Biochemist: The target is a TipAS antibiotic-recognition domain-containing protein from Mycobacteriaceae: MLRLLRDGVAADDPETFAVLDDDLALQRKLWSPDKASYIALAEALQEPSDLRSHYDAQDPRLAGYLREAMLAYANTRMQ

The starting nanobody, numbered sequentially along its chain, is: EVQLVESGGGLVQAGGSLRLSCVASGITISTHALAWYRQPPGNERDWVATIVGPFTIYADSVKGRFTVSRDNAKNTLYLQMNSLEPEDTATYYCWDYNREIWGQGTLVTVSS

This is the structural model for those sequences.
Amino acid sequence: MLRLLRDGVAADDPETFAVLDDDLALQRKLWSPDKASYIALAEALQEPSDLRSHYDAQDPRLAGYLREAMLAYANTRMQ
Amino acid sequence: EVQLVESGGGLVQAGGSLRLSCVASGITISTHALAWYRQPPGNERDWVATIVGPFTIYADSVKGRFTVSRDNAKNTLYLQMNSLEPEDTATYYCWDYNREIWGQGTLVTVSS
């Protein structure tokens, strides 16, 4: 995801969705996210936590970019 | 009737512990994304913790002291609060992301 952000790829681009497809394939071994739950996860990742700080340390735009990609993915690919 | 009802708040001394409960009725919350928020007196509502799927995510200010969990058999979300500080004084609310509903809140007061 960080590489796509730095290359100027739009958050709703097929390349970001391919990354999210791969991530969701791993997550689905543990739980079955629906649209509402995936959106909730995207919003939770914005909150001031160690996880948010980890994203901010890599690039201050990354957490927001991830949120936009996940929301776009949820709204177009999930039920 | 869909409701979330918080309980377990009260007055506790600094260093003490409390467990808050959020009981859901009219819905099953076992697969829902849920959160705890708190509103200190005279301040905005602040995020505390989220449970979603297998993940639990905590605000920096509570990590290591607070634990969120759920009991699917009782349709209940919990917040275990340890090593309480006066700064933890707030009304605590549960939130269901899937239904976009709040509970009524339960007041926690931590005295020094």

Structural biologist: Every structure and binding outcome here is computed, and none is measured.

Biochemist: Does G53R improve binding over the starting design, our incumbent?

Structural biologist: No, predicted binding is on a par, so the incumbent stays. G53, in the binder's CDR2 loop, only grazes target W31, and arginine finds no steady partner. The nanobody also sits differently, so the tie need not mean arginine fits the original arrangement.

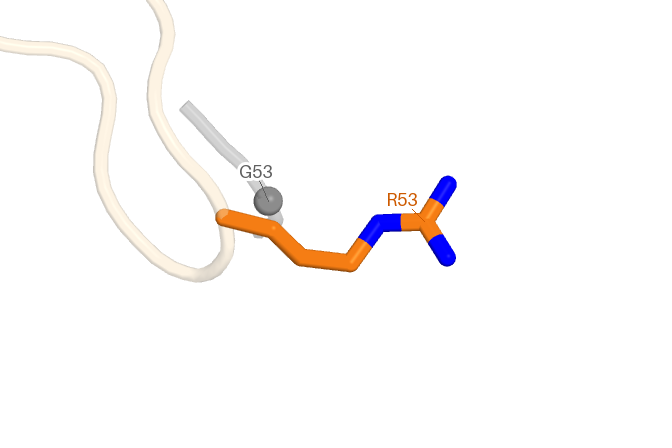
G53R with the old binder laid onto the new pose, the old side chain gray and the new orange; target residues, blue in close-ups, are too distant to appear. Each close-up shows one of several predicted models, with close polar atoms joined by dashes; some don't hold up in repeat predictions, and the text doesn't count them.

Biochemist: Does F55T help or hurt?

Structural biologist: It hurts badly in the prediction. F55 in CDR2 rests against target W31 and L41; with threonine, no reliable complex emerges. A small polar side chain probably cannot cover that hydrophobic patch, so phenylalanine stays.

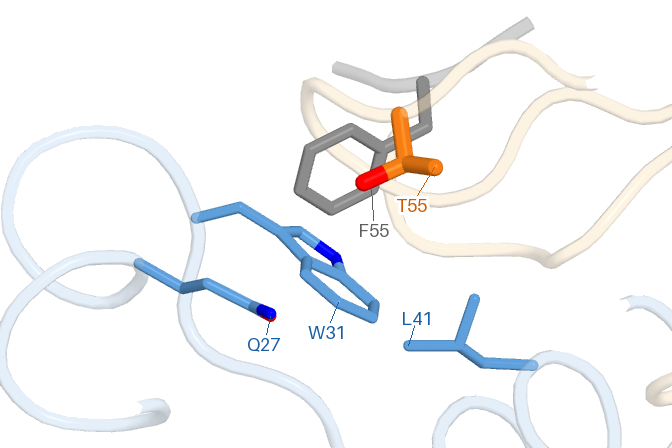
F55T beside target Q27, W31 and L41.

Biochemist: With Y97L, is binding increased, decreased or unchanged?

Structural biologist: Predicted binding is greatly decreased, and the edit is dropped. Y97 in CDR3 lies against A40 on a target helix, whereas the leucine candidate cannot be placed with confidence. Hydrophobicity alone seems insufficient without tyrosine's reach or flat face.

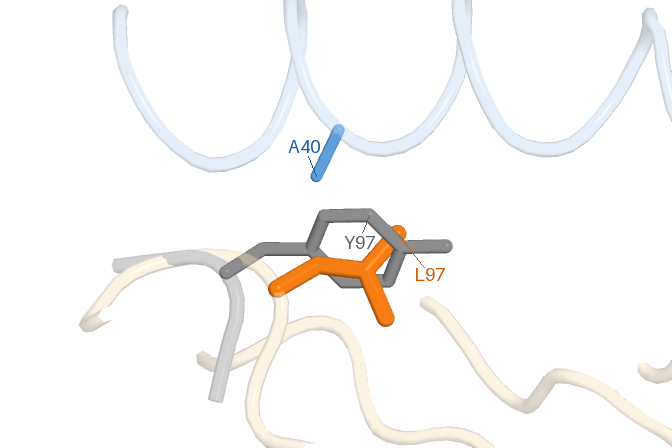
Y97L beside target A40.

Biochemist: Would Y97R help or hurt the interaction?

Structural biologist: It is expected to hurt, though less than leucine. Arginine keeps the contact with target A40 and adds E43, perhaps helped by its length and positive charge. Elsewhere, binder T31 gains a backbone hydrogen bond to target S37 and binder I57 meets target A44, while binder D60 leaves target S49. Despite the additions, tyrosine remains preferable.

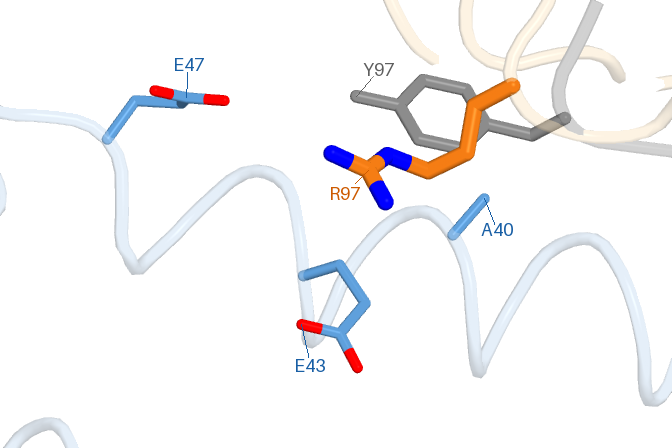
Y97R with target A40, E43 and E47.

Biochemist: Is P54D with A59P affinity-enhancing, affinity-reducing or neutral?

Structural biologist: Strongly affinity-reducing, as modelled, so neither is kept. In CDR2, P54 sits against target W31 and A59 skims target P48; the candidate has no dependable placement. A charge beside tryptophan could be costly, as could proline's backbone restriction, but the two effects cannot be separated.

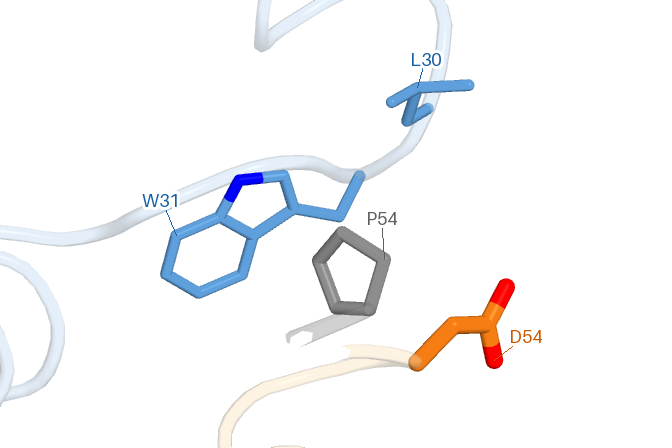
P54D laid onto the earlier design's pose, with target L30 and W31.

Biochemist: What is your verdict on Y58F?

Structural biologist: Favourable; predicted binding goes up, and this becomes the incumbent. With or without its hydroxyl, this CDR2 ring only brushes target P48 and S49. Binder F55 also loses its contact with target L41, so the contacts do not explain the gain.

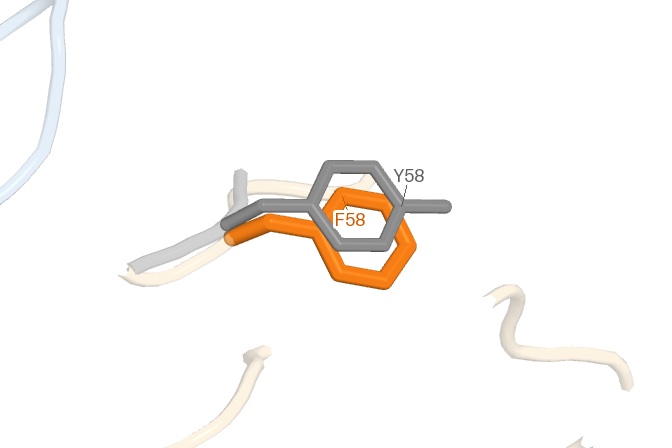
Y58F, with no target residue near enough to draw.

Biochemist: Compared with that incumbent, does Y97E improve binding?

Structural biologist: No, predicted binding declines steeply. Tyrosine's packing against target A40 gives way to an uncertain complex. Glutamate lacks the ring and might be repelled by nearby target E43, so tyrosine stays.

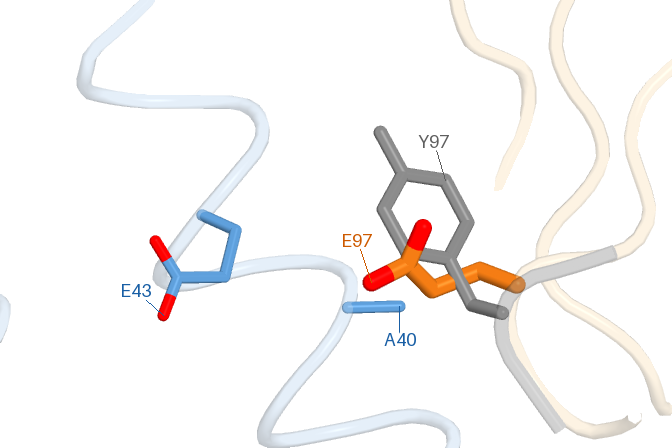
Y97E near target A40 and E43.

Biochemist: Does Y97V help or hurt?

Structural biologist: It hurts severely in the model, leaving no convincing placement, and is discarded. Valine is probably too short to cover target A40 as tyrosine does. Reach would also explain why long arginine fares least badly among the replacements.

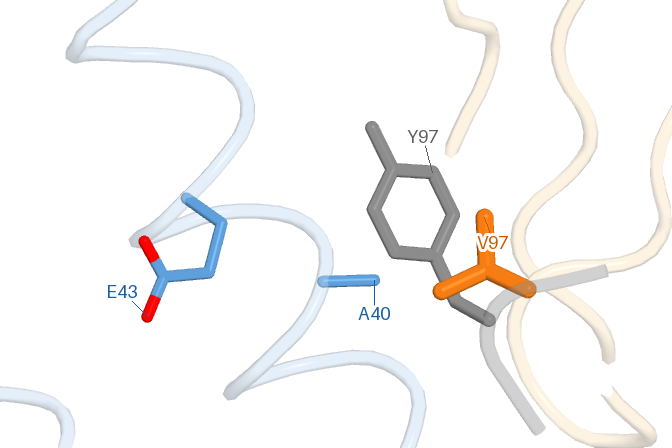
Y97V near target A40 and E43.

Biochemist: How would you classify the effect of F55V on binding?

Structural biologist: Sharply decreased, by prediction. The incumbent's F55 leans on target W31, while valine yields no trustworthy complex. Since threonine and the similarly shaped but nonpolar valine both fail, the ring's size or shape seems to matter, and it stays.

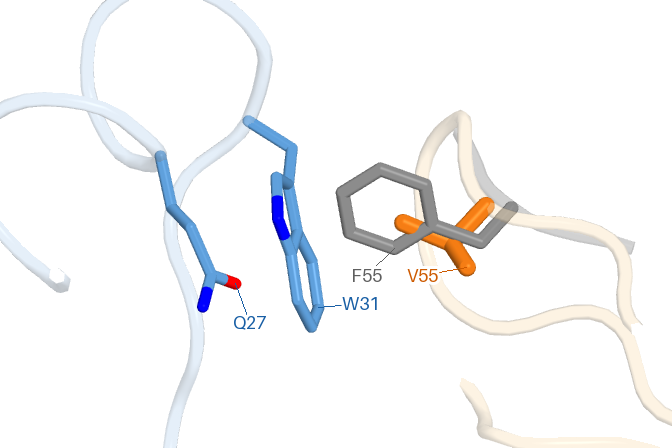
F55V alongside target Q27 and W31.

Biochemist: Would N98I help or hurt?

Structural biologist: Hurt, by a large computed margin, so asparagine stays. Either residue at this CDR3 position contacts target A36, but the surroundings shift. Binder Y37 gains a hydrogen bond to target E47, and binder F55 and Y97 pick up target L30 and A44, respectively. Meanwhile, binder T50 loses target A44, binder V52 loses target S37, and the backbone hydrogen bond between binder D60 and target P48 disappears. Those losses may outweigh the gains.

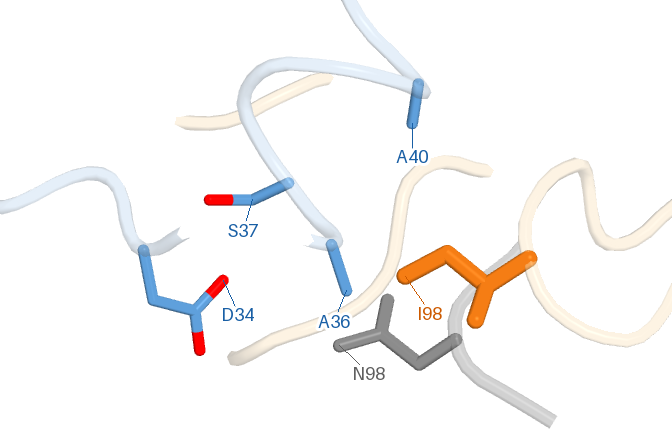
N98I with target D34, A36, S37 and A40.

Biochemist: Does G53F with P54Q enhance affinity, reduce it or leave it alone?

Structural biologist: It greatly reduces predicted affinity, and both edits are dropped. Binder G53 lightly touches target W31 and binder P54 presses against it; the candidate has no credible docking. Glycine's flexibility and proline's rigidity may shape this CDR2 turn, though neither edit can be blamed alone.

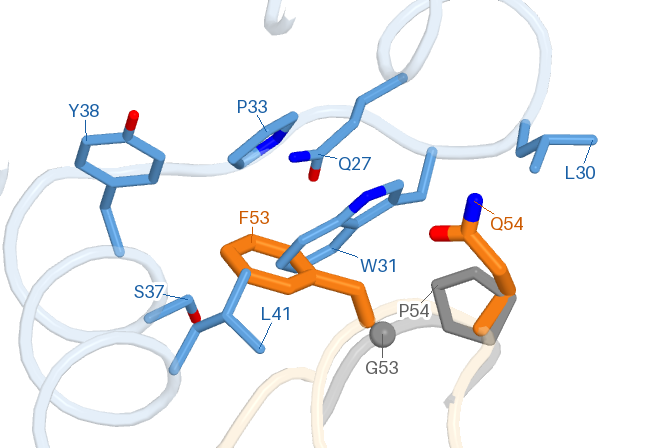
G53F and P54Q laid onto the earlier design's pose, with target residues including L30, W31 and L41.

Biochemist: What verdict would you give G53I with N98W?

Structural biologist: Unfavourable; predicted binding goes far down, and the incumbent stands. The glycine borders target W31 and the asparagine meets target A36, but their replacements leave the complex unresolved. Added bulk in either loop could be responsible.

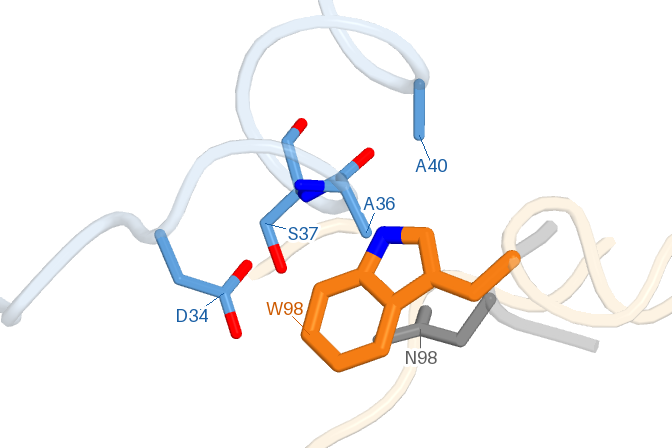
N98W laid onto the earlier design's pose, with target D34, A36, S37 and A40.

Biochemist: Does the T31N candidate bind better than the incumbent?

Structural biologist: No, computed binding declines, so threonine stays. Both side chains at this CDR1 position make only glancing contact with target S37, which leaves the decline unexplained.

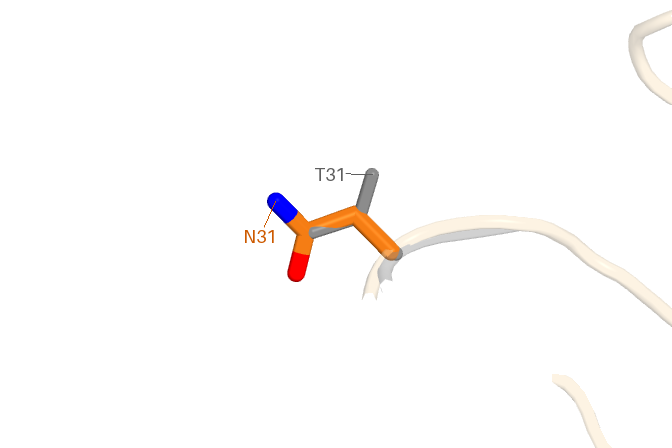
T31N, with no target residue close enough to show.

Biochemist: Does P54E help or hurt?

Structural biologist: It hurts predicted binding heavily and is set aside. Proline nestles against target W31, whereas glutamate gives no reliable arrangement. This isolates position 54, and suggests that the earlier aspartate and glutamine candidates may also miss proline's rigid, nonpolar ring.

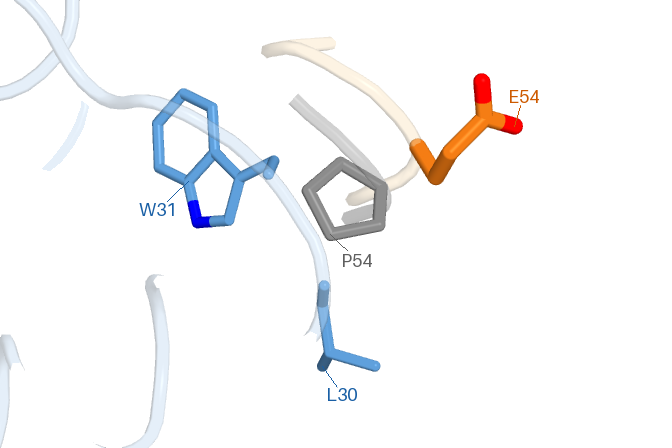
P54E laid onto the earlier design's pose, with target L30 and W31.

Biochemist: Is binding increased, decreased or unchanged by A33P?

Structural biologist: Increased in the prediction, so A33P joins Y58F in the incumbent. In CDR1, alanine scarcely reaches target A40, while proline fits against target A36, S37 and A40. Its compact ring plausibly fills space along that helix and may stiffen the loop.

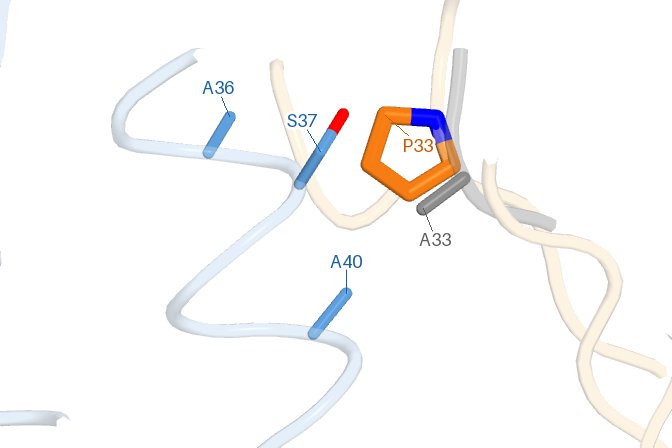
A33P with target A36, S37 and A40.

Biochemist: Would T28D together with A59F help or hurt?

Structural biologist: Help, according to the prediction, and both are carried forward. Position 28 in CDR1 has no stable target contact before or after. In CDR2, F59 packs against target P48, which alanine only skims, and aromatic rings often pair well with proline. Binder P33 loses target A36 and S37, however, and binder D60 loses its hydrogen bond to the backbone of target D50. The new packing is a plausible explanation, but neither edit appears alone.

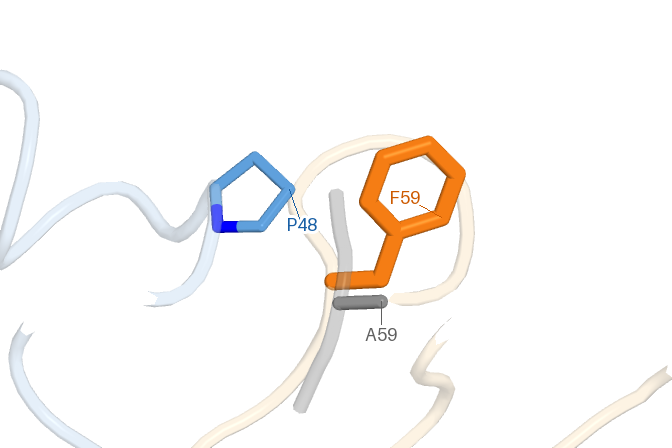
A59F beside target P48.

Biochemist: Is V52P affinity-enhancing, affinity-reducing or neutral?

Structural biologist: Strongly affinity-reducing, as computed, so valine stays. V52 in CDR2 touches target W31, S37 and L41, and the proline candidate finds no convincing fit. Proline removes a backbone hydrogen-bond donor and may distort the segment leading to binder P54 and F55.

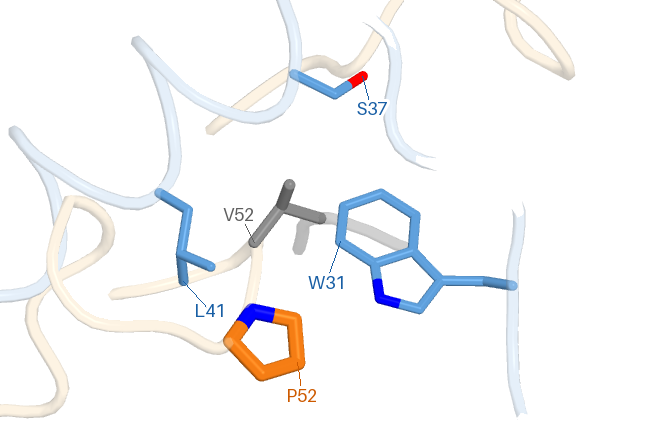
V52P laid onto the earlier design's pose, with target W31, S37 and L41.

Biochemist: Which design is best overall?

Structural biologist: The one carrying T28D, A33P, Y58F and A59F. Its interface is confidently modelled, and its predicted binding is far better than the starting design's.

Its sequence is: EVQLVESGGGLVQAGGSLRLSCVASGIDISTHPLAWYRQPPGNERDWVATIVGPFTIFFDSVKGRFTVSRDNAKNTLYLQMNSLEPEDTATYYCWDYNREIWGQGTLVTVSS

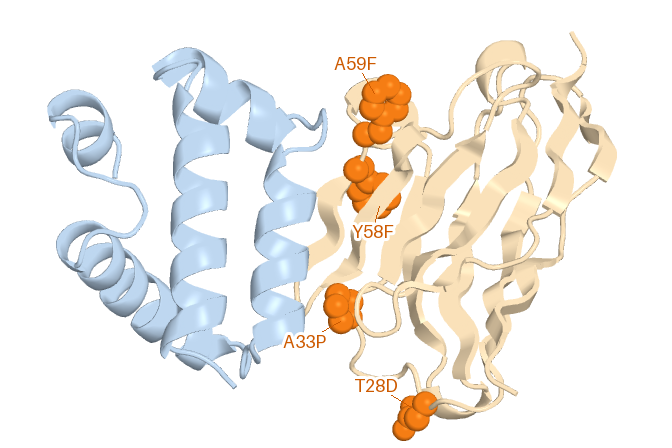
The final complex, with the target pale blue, the binder pale orange and side chains that differ from the start as orange spheres.

Biochemist: What does this target want from a binder?

Structural biologist: The predictions favour a nonpolar cluster around target W31: valine at binder position 52, proline at 54 and an aromatic ring at 55. Together they also reach target L30, S37 and L41. At target A40, they favour a compact proline at binder 33 and tyrosine at 97, with binder T50 covering target A44 further along the helix.

Binder W47, in the framework, lies across the target's E47, P48 and S49 loop. Binder F59 packs against target P48, binder D60 makes a backbone hydrogen bond to that same proline, and binder K63 forms a salt bridge with target D50. Binder positions 47, 50, 60 and 63 are never varied, so their importance is inferred from contacts alone. Phenylalanine at binder 58 is favoured for unclear reasons, and binder D28 and F59 are supported only as a pair.

On the binder, the predictions argue against shrinking F55, replacing Y97 with shorter or charged residues, making P54 polar, or putting proline at 52, isoleucine at 98 or asparagine at 31. They favour preserving the established packing and adding well-fitting side chains where contact is still slight.